This site posed two chemical problems at once: pairing with the backbone of an exposed β-strand, and covering the hydrophobic side chains beside it while accommodating nearby acidic groups. The target was a universal stress protein from Lactobacillaceae.

Target sequence: MYQHILVPLDGSSNANEALKAAIDLAKDWHASLLLLHVTDINQFGGYARGLAYTEVIASMRENATELMTRAKELATAAGVTVTTANLEGAPKQQITDVANDAENGIDLIVIGKSGTNAFSRLVVGSTTTYVVQHAHPNVFVINDIAED

Starting minibinder, 66 residues: MKKLSKKFVLELLKKFKGYDVAIANPEEGFIYLNLDKEKGKYSIVKSAKSKDAFEMFEEVAKELKQ

The predicted pose of the binder on its target:
């Protein structure tokens, strides 16, 4: 079926449901997971100045480390082969670049729904929408309905 | 790049019943199950980029209603 699944993580409930779904699929298919978090250090674009900017970046990096540690523990506890990547930059570009790099061998992306998008009858730019439009592997999008 | 097959799409969407889910490919388009939580019913949204994808998504949608 599939062998190498990319799972972008951002700490949202939708990303957590995507991770749970990816773990379940990886168990069934004996596939590996690559868990990817991209810290968007440019979202403040020059609005942040001085020490406040440095503290914000450090906090974002600490949150990314904690997020990825917990996600790796969950996959490992389920007996799934897992690796992690913690990148900085624009999430949609970095996710697409990792997915499209032939050396990574990614053949499926499992990603959470984010914001309003074409799947909800609205065309809204988002990381998930961009990945669906530009990534070469098949994309499975999942939303957390259990949070209702 | 793997093409979407009817069998794979059906199995995946059936496995995740109760979720708001989609499967997509940039060359073929997408098929999406939207759960209306107030009514407890699915709506199916699809956008095919090729004739083959259109026919496959139509067959998937027909079988999901069974």
């Amino acid at each position: 079926m599939y062998q190498h699944i990319l799972v972008p993580l951002d700490g949202s409930s939708n990303a957590n449901e995507a991770l749970k779904a990816a773990i379940d699929l990886a168990k069934d298919w004996h596939a590996s997971l690559l868990l990817l978090h991209v810290t968007d250090i440019n979202q403040f674009g020059g609005y942040a100045r001085g020490l406040a900017y440095t503290e914000v970046i450090a906090s974002m990096r600490e949150n990314a480390t904690e997020l990825m540690t917990r996600a790796k523990e969950l996959a490992t506890a389920a007996g799934v082969t897992v690796t992690t990547a913690n990148l900085e930059g624009a999430p949609k570009q970095q996710i697409t670049d990792v997915a499209n790099d032939a050396e990574n061998g990614i053949d499926l992306i499992v990603i959470g729904k984010s914001g309003t998008n074409a799947f909800s009858r609205l065309v809204v730019g988002s990381t998930t929408t961009y990945v669906v439009q530009h990534a070469h592997p098949n994309v499975f999008v999942i939303n957390d309905i259990a949070e209702d | 790049m793997k093409k979407l097959s009817k069998k794979f799409v059906l199995e995946l969407l059936k496995k995740f019943k109760g979720y708001d889910v989609a499967i997509a490919n940039p060359e073929e388009g997408f098929i999406y199950l939207n759960l209306d939580k107030e009514k407890g019913k699915y709506s199916i949204v699809k956008s095919a980029k090729s004739k083959d994808a259109f026919e496959m998504f139509e067959e998937v949608a027909k079988e999901l209603k069974q």

All structures and binding effects described here were computed, not measured. Substitutions refer to the binder. Each mutant was compared with the parent sequence, meaning the best design so far, and its substitutions were carried forward only if it came out ahead.

## Mutant 1

Y32F, L35K and A53I came out far behind in the prediction. On the binder's second strand, Y32 had rested against target F119 and L35 against target I145, while A53 in the second helix had no lasting contact. No reliable complex emerged; replacing a hydrophobic contact with a charge may have contributed.

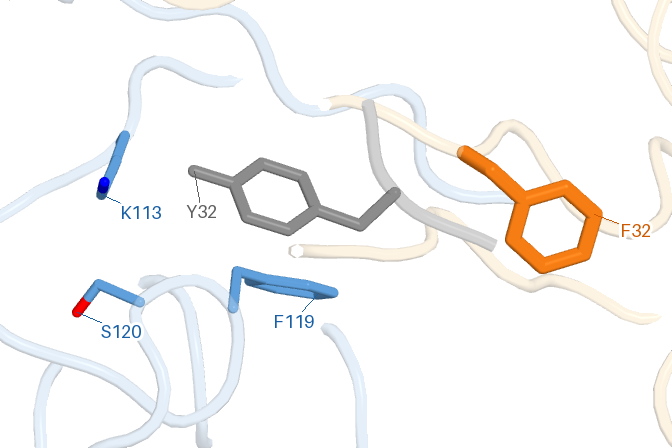
Y32F overlaid on the earlier pose near target K113, F119 and S120, with the old side chain gray, the new one orange and target residues blue. Only one of the repeated predictions is pictured each time, with dashes for its possible hydrogen bonds; only those that persist from model to model count as bonds in the text.

## Mutant 2

Y19K with F30Y was predicted to be beneficial and became the parent sequence. Loop residue 19 exchanged packing against target I142 for a salt bridge to target E17, while position 30 on the second strand had no persistent contact either way. Charge pairing was a plausible explanation, though neither substitution was tested alone.

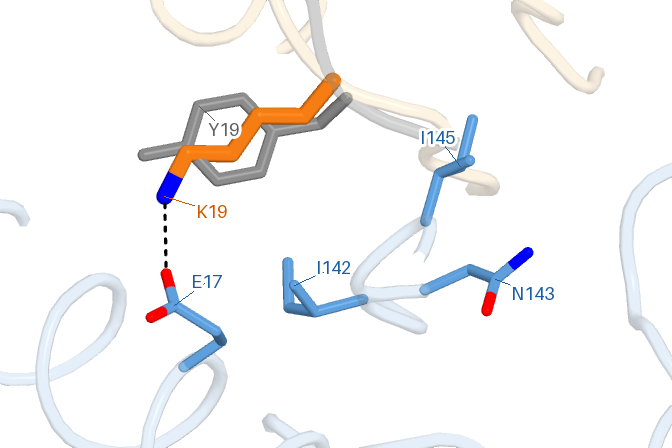
Y19K with target E17, I142, N143 and I145.

## Mutant 3

K2Y plus V21I came out behind in the prediction. Near the binder's N-terminus, K2 had formed a salt bridge to target D107 and hydrogen bonds to target M1 and N138. Tyrosine offered only packing, against target D107, H136 and P137. On the first strand, I21 kept valine's contacts with target F140 and I142. The lost polar interactions may have mattered.

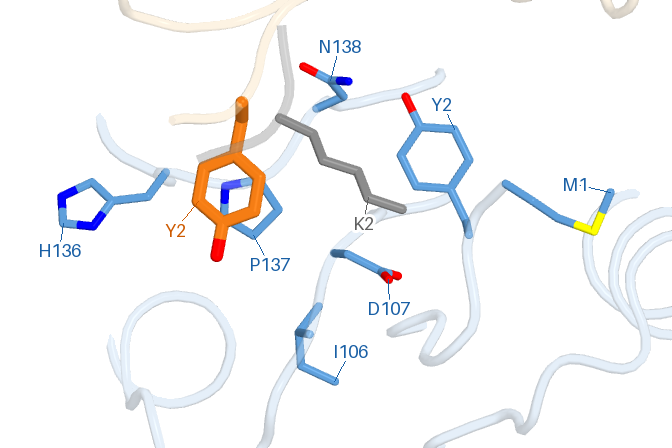
K2Y near target M1, Y2, D107, H136, P137 and N138.

## Mutant 4

The combination of K2R, A22G and K37F was predicted to be deleterious. Arginine preserved lysine's contacts, and G22 kept the backbone hydrogen bond to target V141, but loop residue 37 lost its hold on target I145. That loss, or glycine's flexibility within a strand, could have been responsible.

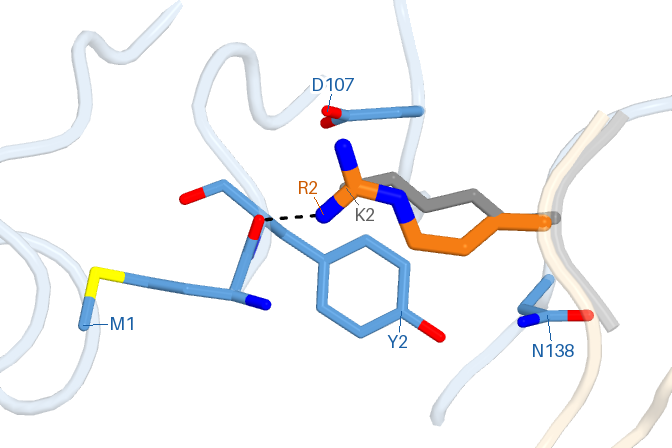
K2R with target M1, Y2, D107 and N138.

## Mutant 5

L4F and F8K came out ahead in the prediction, giving a new parent sequence. Loop residue 4 still lay against target N138. In the first helix, position 8 moved from target Y2 and W29 to target M1 and Y2, and binder L12 picked up W29. Binder K2 shifted to target P137, giving up its D107 salt bridge, which was evidently dispensable here. The contacts did not clearly explain the gain.

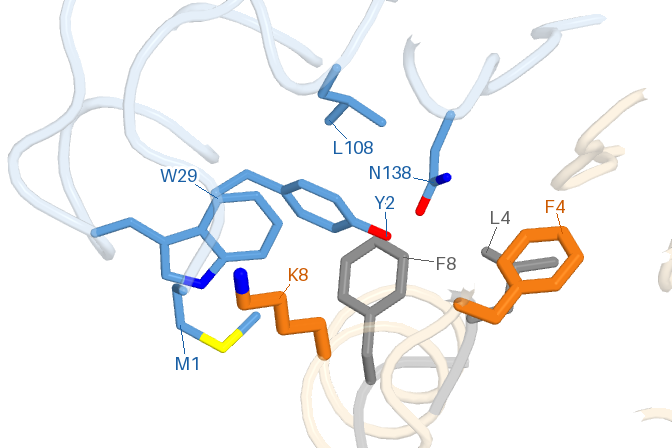
F8K and L4F with target M1, Y2, W29, L108 and N138.

## Mutant 6

K3L, K19F and N25S were predicted to be strongly deleterious, leaving no dependable pose. Binder K3 and N25 had only grazed target N138. K19, however, by then lay against target I145 and paired with target E147, a salt bridge that phenylalanine could not supply.

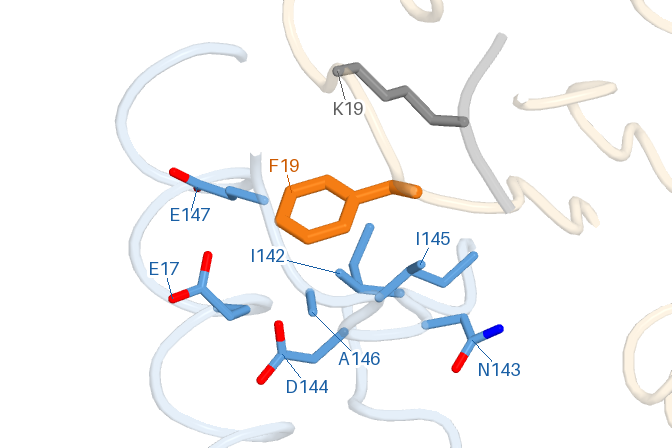
K19F near target E17, I142, I145 and E147.

## Mutant 7

With M1I, K3Q and I23F, the design came out far behind in the prediction. The binder's first residue lost target H136, and Q3 still only brushed target N138. F23 on the first strand retained target F140, but the pose shifted: binder F4 gained contacts while K2, E11 and F16 lost some. The larger ring may have displaced the strand.

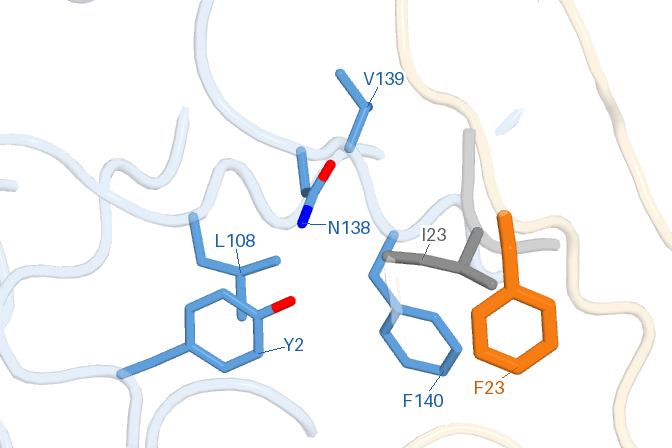
I23F with target Y2, L108, N138, V139 and F140.

## Mutant 8

M1S, E11F and K19M together were predicted to be highly deleterious. Serine lost target H136, while helix residue 11 moved from target M1 to D28 and W29. M19 kept target I145 but could not pair with E147, and neighboring binder D20 lost a backbone hydrogen bond to target D144. Added aromatic packing apparently did not compensate.

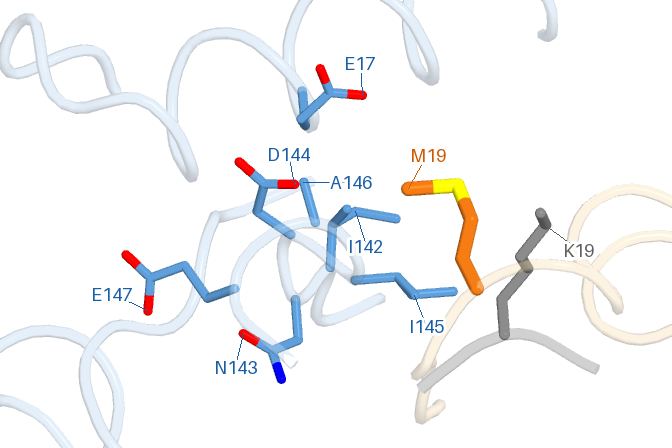
K19M near target E17, D144, I145 and E147.

## Mutant 9

K8E and E11V, both in the first helix, came out well behind in the prediction. E8 retained target M1 and Y2 and even added a hydrogen bond to Y2, whereas V11 left target M1 and scarcely reached W29. Farther away, binder F16 lost target I145, and K19 switched from target E147 to E17. The local contacts alone did not account for so large a drop.

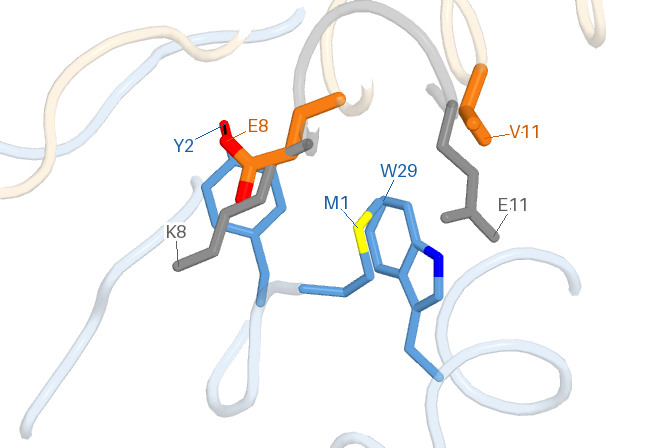
K8E and E11V with target M1, Y2 and W29.

## Mutant 10

E11L, F16Y and D20S were predicted to be strongly deleterious, and no convincing complex formed. Binder E11 had touched target M1, and F16 had sat among target A21, L25, F140 and I145. At the start of the first strand, D20 had hydrogen-bonded to target N143 and D144. Serine might have supported that pairing less well, but the cause was unresolved.

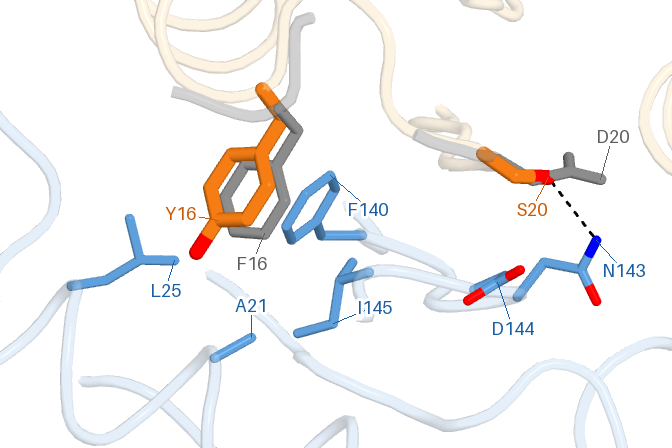
D20S and F16Y near target A21, L25, F140, N143, D144 and I145.

## Mutant 11

A22F with P26V came out far behind in the prediction, without a trustworthy pose. Binder A22 had paired with the backbone of target V141, and loop residue P26 had leaned on target Q133. A bulky ring probably crowded the paired strands, although losing proline could also have loosened the loop.

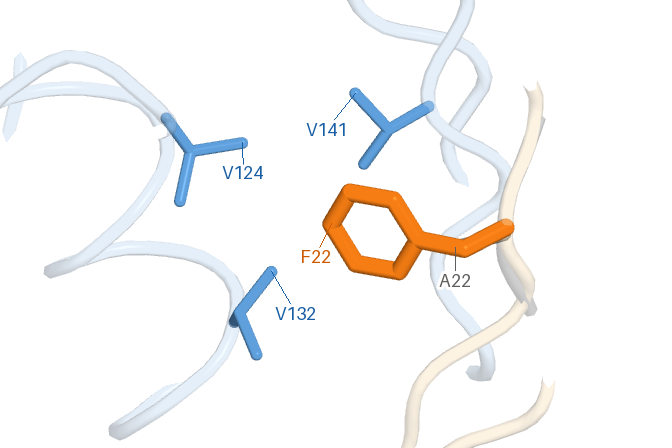
A22F near target V124, V132 and V141.

## Mutant 12

For D20P and K37M, the predicted effect was severely deleterious, with no reliable placement of the binder. Proline lacks a backbone NH, which likely compromised D20's pairing with target N143 and D144. Methionine also removed the charge that K37 had used for a salt bridge to target D144.

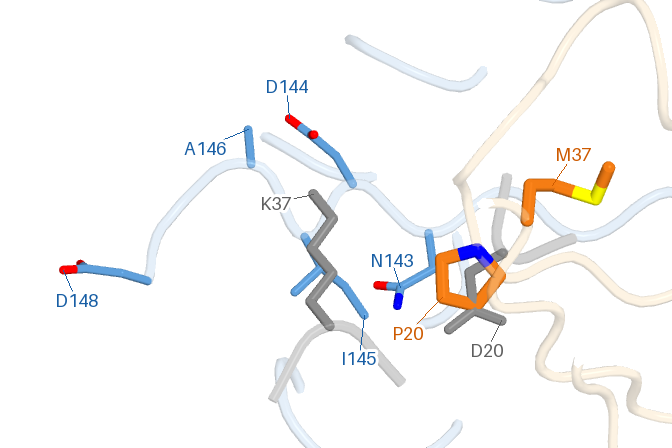
D20P and K37M near target N143, D144, I145, A146 and D148.

## Mutant 13

K15Q and F16L came out a long way behind in the prediction, yielding no credible pose. In the first helix, K15 had packed against target L25 and formed a salt bridge with D28. Glutamine removed that charge, while leucine presumably filled less of the hydrophobic patch around target F140.

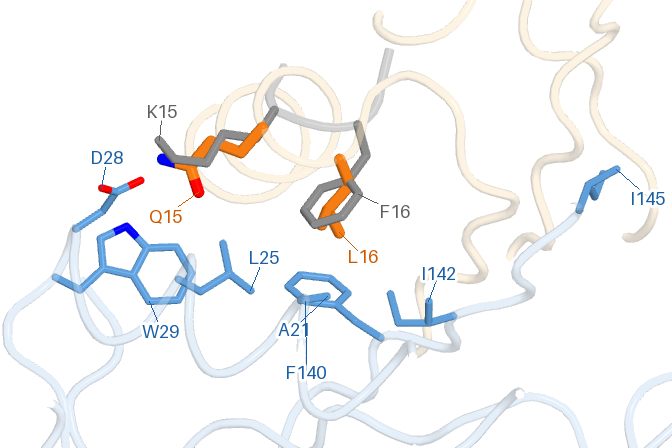
F16L and K15Q near target A21, L25, D28, F140 and I145.

## Mutant 14

F4Y, F16W and Y32F were predicted to be highly deleterious, and the pose was uncertain. Binder F4 had contacted target N138, and Y32 had only skimmed target N143. Tryptophan may have been too large for the space between target A21, L25 and F140, though two other rings changed with it.

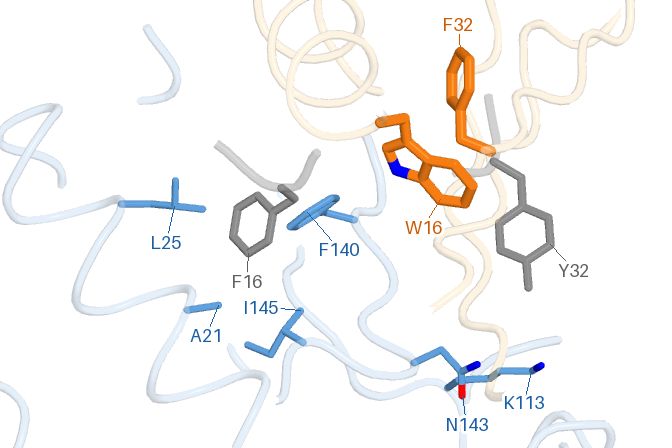
F16W and Y32F overlaid on the earlier pose near target A21, L25, K113, F140, N143 and I145.

## Mutant 15

F4I with F16L came out far behind in the prediction, also without a dependable complex. Aromatic rings against target N138 and the F140 patch both became smaller aliphatic groups. This second setback involving F16L suggested a need for a ring at 16, without isolating it.

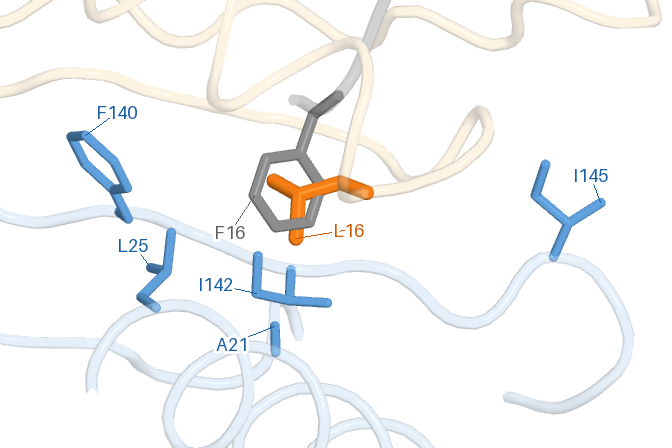
F16L near target A21, L25, F140, I142 and I145.

## Mutant 16

K15R, F16Y and Y32E were predicted to be beneficial and became the parent sequence. R15 kept target L25 and the D28 salt bridge, while Y16 retained target A21, F140 and I145 but lost L25. Position 32 went from skimming target N143 to packing against F119 and hydrogen-bonding to the backbone of F119 and S120. A carboxylate suits exposed loop amides, so this new anchor was a likely contributor. F16Y had also appeared in mutant 10, showing that it could accompany either outcome.

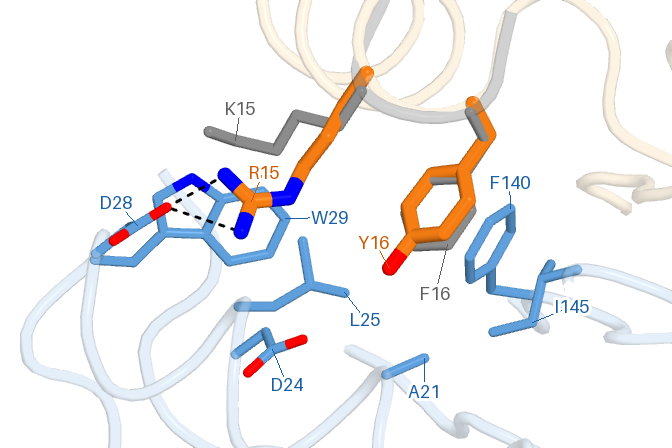
F16Y and K15R with target A21, D24, L25, D28, F140 and I145.

## Mutant 17

K2E, Y16F and A22P came out far behind in the prediction, with no reliable pose. Binder K2 had touched target P137, and Y16F restored a ring that earlier parent sequences had carried. Proline was the likeliest cause, since it removed the backbone NH where A22 had paired with target V141, besides contacting target F119.

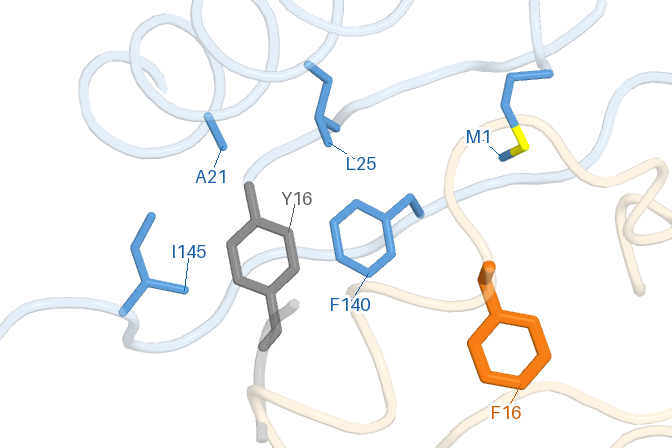
Y16F overlaid on the earlier pose near target M1, A21, L25, F140 and I145.

## What the predictions favored

Mutant 16 was the best overall, far ahead of the starting design in the prediction and with a confidently modelled interface. It carried L4F, F8K, K15R, F16Y, Y19K, F30Y and Y32E.

Final sequence: MKKFSKKKVLELLKRYKGKDVAIANPEEGYIELNLDKEKGKYSIVKSAKSKDAFEMFEEVAKELKQ

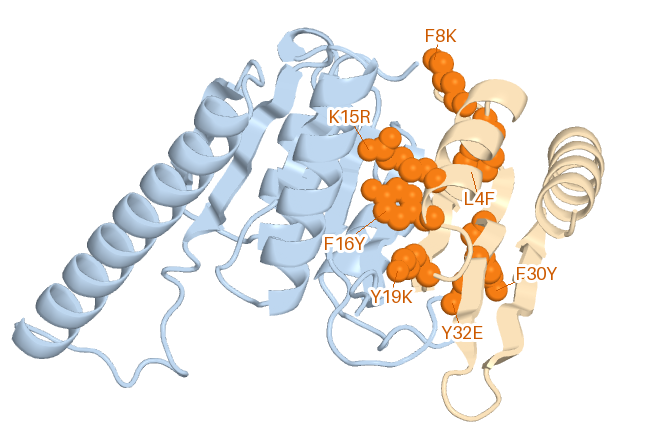
The final complex, with the target pale blue, the binder pale orange and side chains that differ from the start as orange spheres.

The predictions favored a binder strand at positions 20–24 paired with target V139–D144, keeping aspartate at 20 and a small alanine at 22. Hydrophobic L12, V21 and a phenylalanine or tyrosine at 16 covered the patch around target F140. Positive side chains at 15, 19 and 37 met target D28, E147 and D144, while Y30 and E32 engaged the target's F119–S120 loop. Binder F4 and K8 covered target N138 and the target's N-terminus.

Because substitutions always came in groups, the warnings remained inferences. The predictions argued against proline in the paired strand, bulky rings at 22 or 23, leucine or tryptophan at 16, and removing the positive charges that faced the target's acidic rim.